Binding a strand edge on tropinone reductase I

An exposed β-strand edge flanked by helices poses two chemical problems at once. Its backbone amides and carbonyls need hydrogen-bond partners, while the nonpolar side chains beside it need shelter from water. The site considered here, on tropinone reductase I from Pentapetalae, is of this kind, and its partner is a 74-residue minibinder. All structures and outcomes below are computed predictions, not measurements.

Target sequence: MAQEGNGNSSRCSSHNGDNGNRWSLQGMTALVTGGTKGIGHAVVEELARLGATVYTCSRNEAEINECLKDWKSKGFRVAGSACDVSSKSEREKLMFAVSSVFHGKLNILVSLTRP

Starting binder: EEFAAIEMKTKKGGKYRLEITNRKDGSLEMLLSNKKGEQVEFFISNPNDSKKIRGLEKVIKKVFKKFIKEEENQ

Predicted complex (target, then binder):
Amino acid sequence: MAQEGNGNSSRCSSHNGDNGNRWSLQGMTALVTGGTKGIGHAVVEELARLGATVYTCSRNEAEINECLKDWKSKGFRVAGSACDVSSKSEREKLMFAVSSVFHGKLNILVSLTRP
Amino acid sequence: EEFAAIEMKTKKGGKYRLEITNRKDGSLEMLLSNKKGEQVEFFISNPNDSKKIRGLEKVIKKVFKKFIKEEENQ
Repeated sequence: MAQEGNGNSSRCSSHNGDNGNRWSLQGMTALVTGGTKGIGHAVVEELARLGATVYTCSRNEAEINECLKDWKSKGFRVAGSACDVSSKSEREKLMFAVSSVFHGKLNILVSLTRP
Repeated sequence: EEFAAIEMKTKKGGKYRLEITNRKDGSLEMLLSNKKGEQVEFFISNPNDSKKIRGLEKVIKKVFKKFIKEEENQ
């Protein structure tokens, strides 16, 4: 018998095959700044894969549009817009858009900062 | 309000700091930073929703792993 860890869920140590519904983020809303590259992209995908609804942004409009298309094709619930988060006025417009999409409910904020 | 900080070293000698704040209003703030000053921060307004807590833990773990891995590959 091979070791447990893939494809076989019935054993004395059944906690390894326990259902993943306890890991669900369905109903959770998240804003991820800088979600088109690197760690931000990973954050968006992991949140969405678990069922969260995500709003994200990037300074680069072409990059955000490309990512949104890709995420839609994967069935992820992700929205987004171009935003330079160093600009106060653009941050305010972002927060208005986020509030509109999430109907005033934001559970998770993820921000990434480079010095 | 409760605050904890942990300093960590990776196998390749990179140094990281994880700061965790349980705020008085019940929200959770987590901040992972490296010696270059790069940071990833999570702010969660209602982390004690018991049916969602494991999903949040999974996301945070994966993101922190990736943050450390990307630093080691620079």

At the start, the binder's fourth strand pairs with the target strand running from Ile108 to Thr113, and the binder's helix lies against the target's helices. Each trial is made on the running best and compared with it. Residues belong to the binder unless marked as the target's.

Trial 1 is Q39E/F67V. Gln39 pairs through its backbone with target Thr113, and Phe67, in the helix, rests on target Ile39. Does this variant weaken or strengthen the association?

Prediction: it weakens it. Both positions keep their contacts, but Arg54 and Lys58 leave target Trp23. The smaller valine may cover less nonpolar surface, though the new charge could also be responsible. The starting design remains the running best.

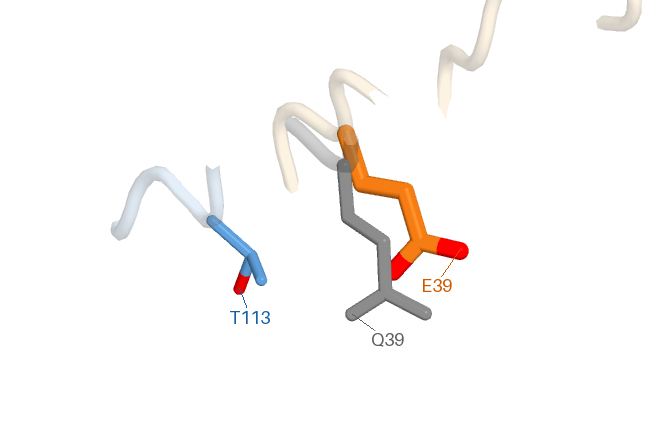
Q39E beside target Thr113, with the old side chain gray, the new one orange and target residues blue. Each close-up shows one of several predicted models, with close polar atoms joined by dashes; only those that persist from model to model count as bonds in the text.

Trial 2 is K52R/F67Y. Lys52, in the helix, lies against target Leu25 and Met28 and hydrogen-bonds to the backbone of target Gln26, while Phe67 touches target Ile39. Is this good or bad for binding?

Prediction: very bad. No reliable complex emerges. Both mutations add bulk and polar atoms beside nonpolar surface, but neither can be singled out.

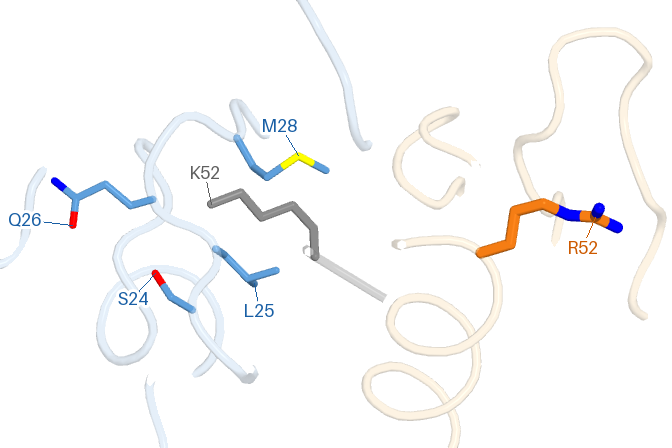
K52R overlaid on the earlier pose, near target Leu25, Gln26 and Met28.

Trial 3 is R54Y/V59N. In the helix, Arg54 leans on target Trp23, and Val59 meets target Glu46 and Leu47. Does binding go up, go down or stay flat?

Prediction: sharply down. The binder cannot be placed with confidence. An amide beside a leucine may give up water without finding a hydrogen-bond partner, although the tyrosine may share the blame.

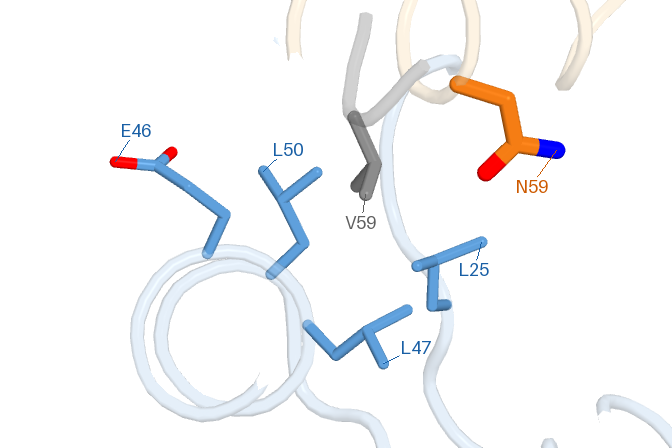
V59N overlaid on the earlier pose, near target Glu46, Leu47 and Leu50.

Trial 4 is K51S. Lys51, early in the helix, only grazes target Arg22 and Ser24. Is the variant an upgrade or a downgrade for binding?

Prediction: an upgrade. Ser51 just brushes target Ser24, and Ser45 settles against target Asn107. Removing a positive charge near the target's arginine may help, but such faint contacts leave the reason uncertain. K51S is carried forward.

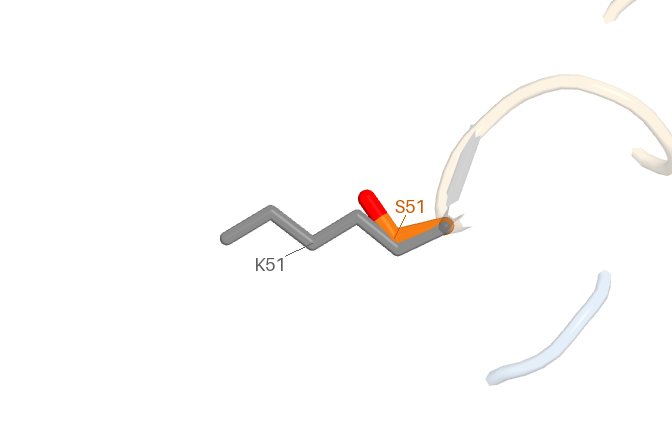
K51S, with no target residue close enough to be drawn.

Trial 5 is F43N/K52Y. Phe43 pairs through its backbone with target Leu109, and Lys52 touches target Leu25 and Met28 and hydrogen-bonds to target Gln26. Do these mutations make a better binder?

Prediction: no, a worse one. Asn43 keeps the pairing and Ile44 gains contact with target Ile108. Tyr52 retains the nonpolar contacts but lacks the hydrogen bond. That loss may matter, as may asparagine's weaker preference for strands.

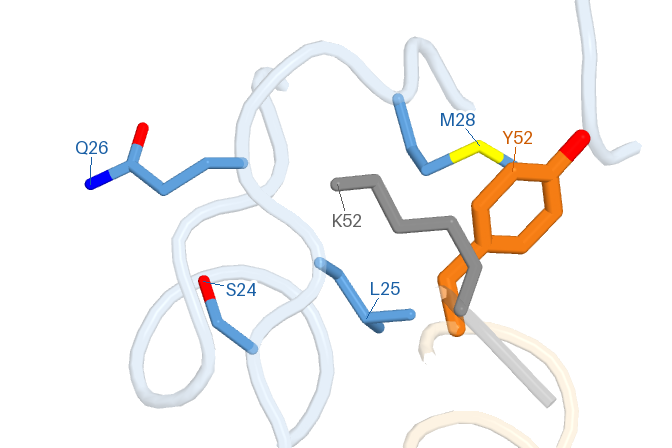
K52Y beside target Leu25, Gln26 and Met28.

Trial 6 is Q39E/R54M. Gln39 is paired with target Thr113, and Arg54 rests on target Trp23. What does this variant do to affinity?

Prediction: it lowers it greatly. No trustworthy binding arrangement is found. Methionine cannot reproduce arginine's attraction to an aromatic ring, which is one possible cause, but the glutamate is another.

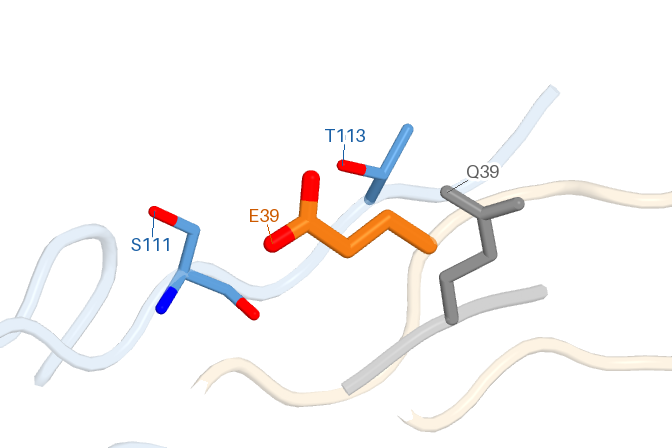
Q39E overlaid on the earlier pose, near target Ser111 and Thr113.

Trial 7 is P47V/V63A. Pro47, in the loop before the helix, has no lasting target contact, while Val63, in the helix, sits against target Val43. Is the association weakened or strengthened?

Prediction: strengthened. Val47 lightly touches target Met28, and Ala63 skims target Ile39 and Val43. Lys66 reaches target Gly38, while Lys52 loses target Leu25 and its bond to target Gln26. A smaller side chain or a freer loop may let the helix settle differently. Both mutations join the running best, with the credit undivided.

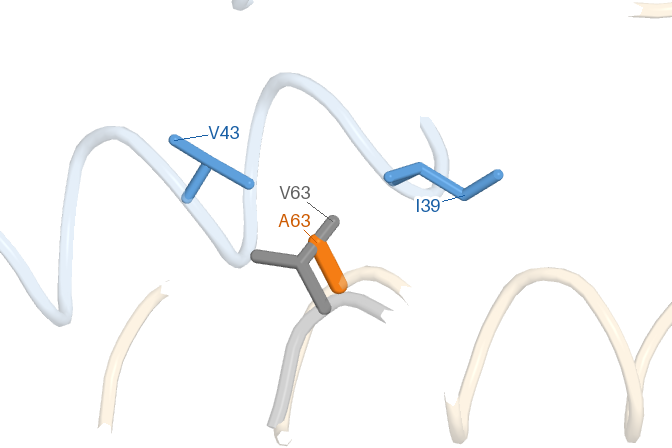
V63A beside target Ile39 and Val43.

Trial 8 is G55I. Gly55, in the helix, makes glancing contact with target Ser24, Leu25 and Leu50. Is an isoleucine here good or bad for binding?

Prediction: very bad. Ile55 presses on target Ser24 and Leu25, Phe42 gains target Val43, and Lys52 bonds to the backbone of target Ser24. Farther along the helix, however, Lys66 leaves target Gly38 and Glu70 leaves target Ile39. The branched side chain probably acts as a wedge where glycine allows a close approach.

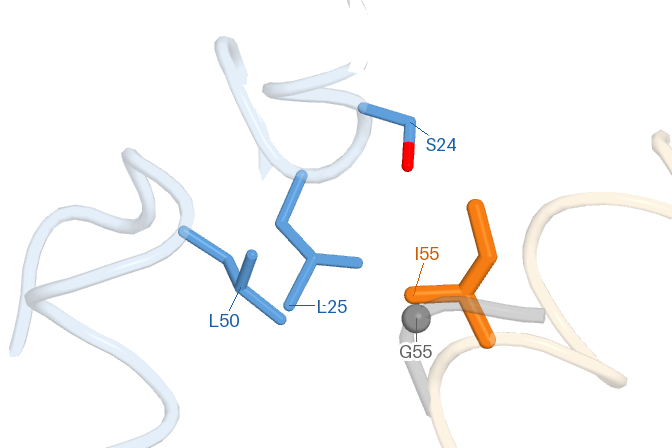
G55I beside target Ser24, Leu25 and Leu50.

Trial 9 is F42Y. Phe42, on the pairing strand, lies against target Val110. Is binding up, down or flat?

Prediction: far down. The complex no longer takes a dependable shape. The only addition is a hydroxyl, which suggests that this nonpolar spot has no room or no polar partner for it.

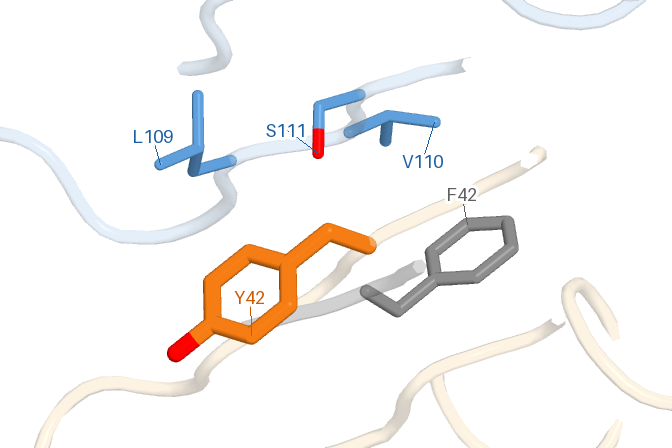
F42Y overlaid on the earlier pose, near target Leu109, Val110 and Ser111.

Trial 10 is V47I/V59E. Val47 brushes target Met28, and Val59 contacts target Glu46 and Leu47. For binding, is this an upgrade or a downgrade?

Prediction: a large downgrade. The binder finds no convincing position. A carboxylate beside the target's glutamate and leucine would face both repulsion and loss of water. This fits the earlier asparagine result at position 59, though neither mutation is tested alone.

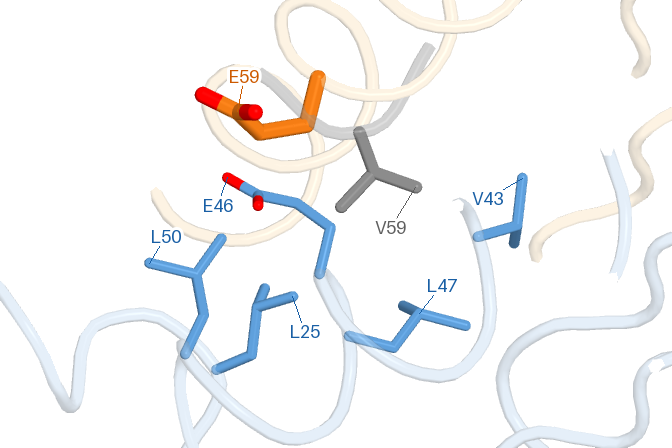
V59E overlaid on the earlier pose, near target Val43, Glu46 and Leu47.

Trial 11 is F43N/K62P. Phe43 pairs with target Leu109. Lys62, in the helix, lies along target Glu46 and forms a salt bridge with it, close to the like charge of target Arg49. Does the binder improve?

Prediction: no, it gets worse. Asn43 stays paired, but Pro62 has no lasting target contact and Lys66 leaves target Ala42. Gains at Phe42, Ser45 and Lys52 do not compensate. Proline probably disturbs the helix, although F43N also appears in another weakened variant.

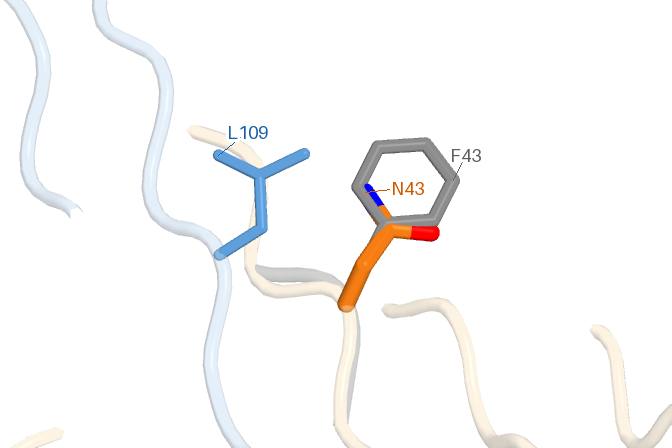
F43N beside target Leu109.

Trial 12 is V40G. Val40, on the pairing strand, nestles against target Leu112. What happens to affinity?

Prediction: it falls steeply. The placement of the binder becomes uncertain. Glycine removes the nonpolar side chain and loosens the backbone, probably costing both packing and strand stability.

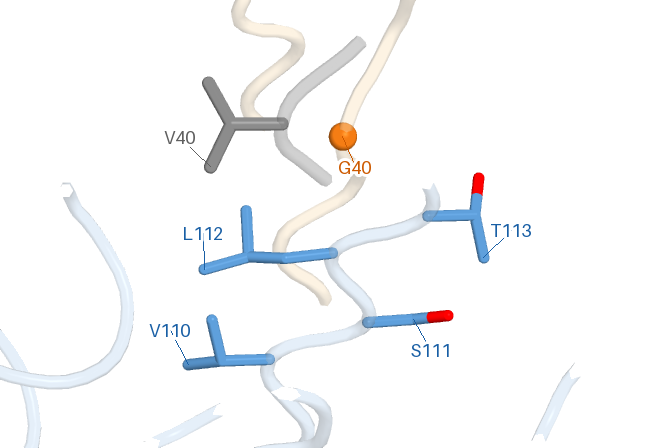
V40G overlaid on the earlier pose, near target Val110 and Leu112.

Trial 13 is K36V/V40N. Lys36, in the loop before the strand, grazes target Pro115, and Val40 contacts target Leu112. Does this weaken or strengthen the association?

Prediction: it weakens it greatly. No credible complex forms. Asparagine is near valine in size but polar and less suited to strands. Together with V40G, this suggests that position 40 needs a nonpolar strand former, though K36V may contribute.

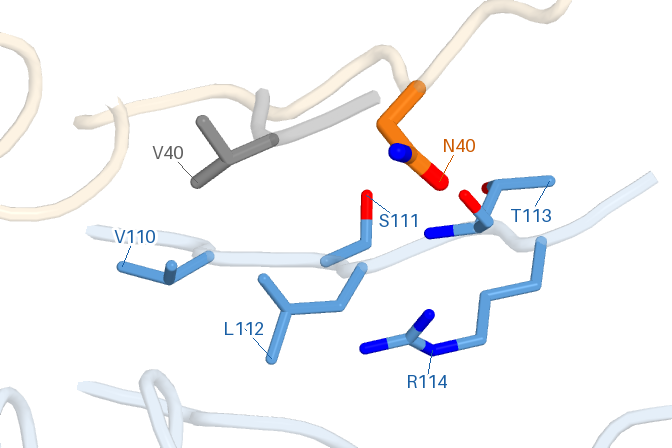
V40N overlaid on the earlier pose, near target Val110, Leu112 and Arg114.

Trial 14 is F43Y/K62H. Phe43 pairs with target Leu109, and Lys62 forms its salt bridge with target Glu46. Is this good or bad for binding?

Prediction: neither good nor bad. Tyr43 keeps the pairing, and His62 touches target Ala42 in place of Glu46. Unless the two effects cancel, the bridge seems dispensable, and position 43, which binds through its backbone, accepts a hydroxyl. The running best is unchanged.

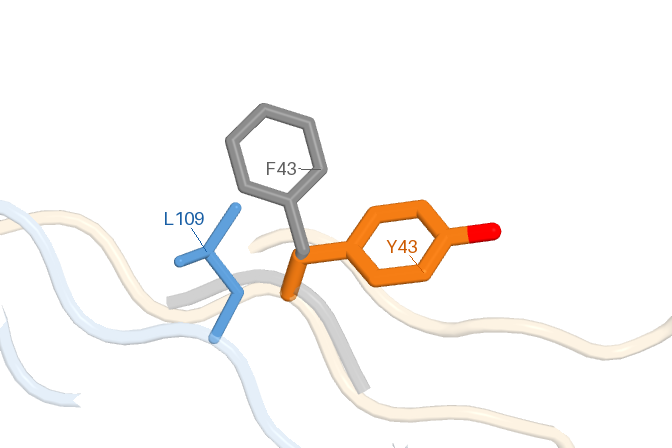
F43Y beside target Leu109.

Trial 15 is E41S/F42W. Glu41 pairs through its backbone with target Ser111, and Phe42 rests on target Val110. Does binding go up, go down or stay flat?

Prediction: steeply down. Both contacts persist, while Glu38 stops lying against target Arg114. The contacts explain little of so large a drop. As with tyrosine, the larger ring at position 42 may fit poorly, but the serine is not ruled out.

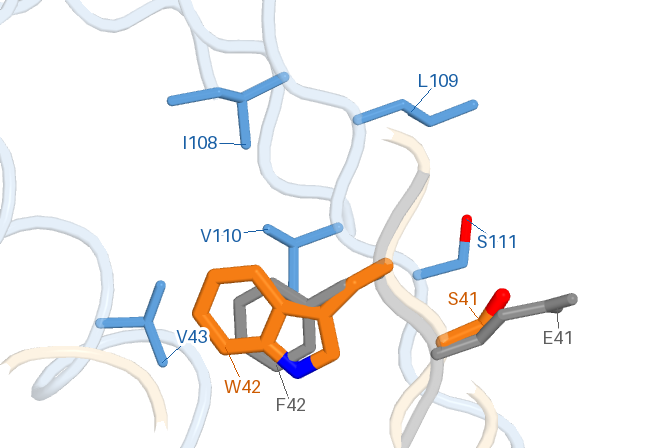
E41S/F42W near target Val43, Val110 and Ser111.

Trial 16 is K36L/E38P. Lys36 brushes target Pro115, and Glu38, at the start of the strand, lies against target Arg114 in a salt bridge. Is this an upgrade or a downgrade for binding?

Prediction: a large downgrade. Leu36 has no lasting target contact and Pro38 only skims target Thr113, although Ile44 gains target Ile108. The bridge is gone, and proline's constrained backbone may also distort the strand.

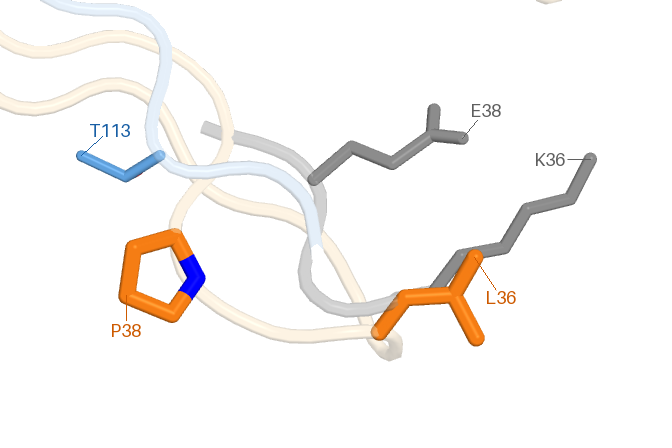
K36L/E38P near target Thr113, with the old binder overlaid on the new pose.

Trial 17 is E38V. It replaces the same glutamate, the partner of target Arg114. Does it make a better binder?

Prediction: no, it is about the same. Val38 lightly touches target Thr113, Arg114 and Pro115, and Ile44 meets target Ile108. Lys62 loses its salt bridge and takes over target Ala42 from Lys66. The charge at position 38 appears optional, so the previous loss more likely comes from proline itself or from K36L. E38V is not kept.

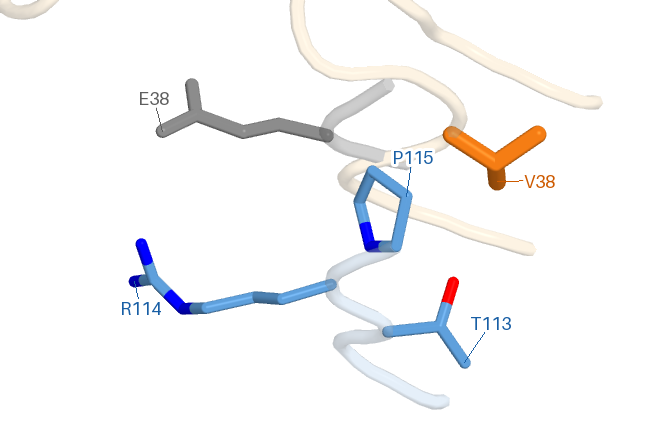
E38V beside target Thr113, Arg114 and Pro115.

Trial 18 is M8K/E41F. Met8, on the first strand, has no lasting target contact, and Glu41 pairs with target Ser111. What do these mutations do to affinity?

Prediction: they raise it. Phe41 keeps the backbone pairing and adds side-chain contact with target Ser111. Lys52 regains its bond to target Gln26, while Lys66 leaves target Ala42. The ring may shield the paired strands, but Lys8, which stays off the interface, could help indirectly. Both are carried forward.

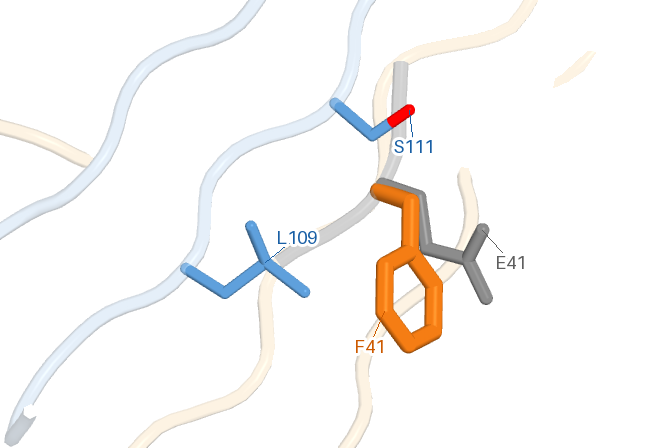
E41F beside target Leu109 and Ser111.

Trial 19 is Q39E/R54M, now on the updated running best. Gln39 pairs with target Thr113, and Arg54 here hydrogen-bonds to target Asn21. Is the association weakened or strengthened?

Prediction: greatly weakened. Glu39 loses the pairing and only grazes target Ser111, Leu112 and Arg114. Met54 makes no lasting contact, and Glu38 loses its salt bridge. Ile44 and Lys52 gain nonpolar contacts, but the strand end appears to fray and the helix loses a polar anchor. The two effects cannot be separated.

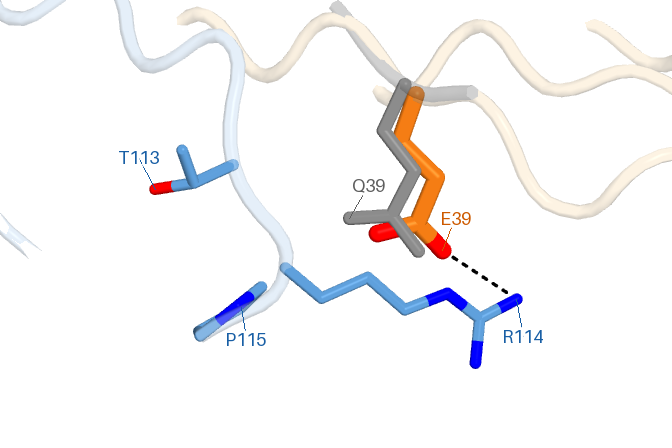
Q39E near target Thr113, Arg114 and Pro115.

The best design overall comes from trial 18 and carries M8K/E41F/P47V/K51S/V63A. It is predicted to bind far better than the start, with a confidently modelled interface.

Final binder: EEFAAIEKKTKKGGKYRLEITNRKDGSLEMLLSNKKGEQVFFFISNVNDSSKIRGLEKVIKKAFKKFIKEEENQ

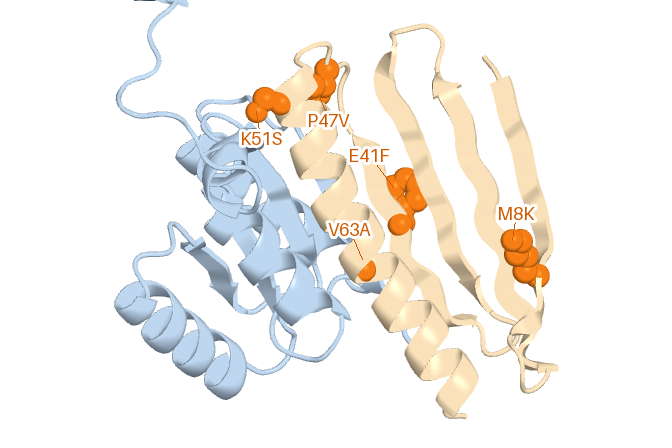
The final complex, with the target pale blue, the binder pale orange and side chains that differ from the start as orange spheres.

The predictions favor a binder that pairs with the target strand through positions 39, 41 and 43, continuing to target Asn107 through Ser45. They favor valine at 40 against target Leu112 and Ile39, and phenylalanine at 42 against target Val110. Phenylalanine also suits 41, and either it or tyrosine fits at 43.

In the helix, they favor glycine at 55, serine at 51 and, in combination with Val47, alanine at 63. Nonpolar cover comes from Leu56 on target Leu25 and Ile108, Val59 on target Leu47, and Phe67 on target Ile39, which Lys66 and Glu70 also touch. Gln39, Lys52 and Arg54 seem worth keeping, although each is only ever mutated alongside another residue. The salt bridges from 38 and 62 appear replaceable.

The predictions disfavor bulk at 55, glycine at 40 and a hydroxyl at 42. With less certainty, because the evidence comes from paired mutations, they also disfavor polar residues at 40 or 59, tryptophan at 42, asparagine at 43, and proline within the pairing strand or the helix.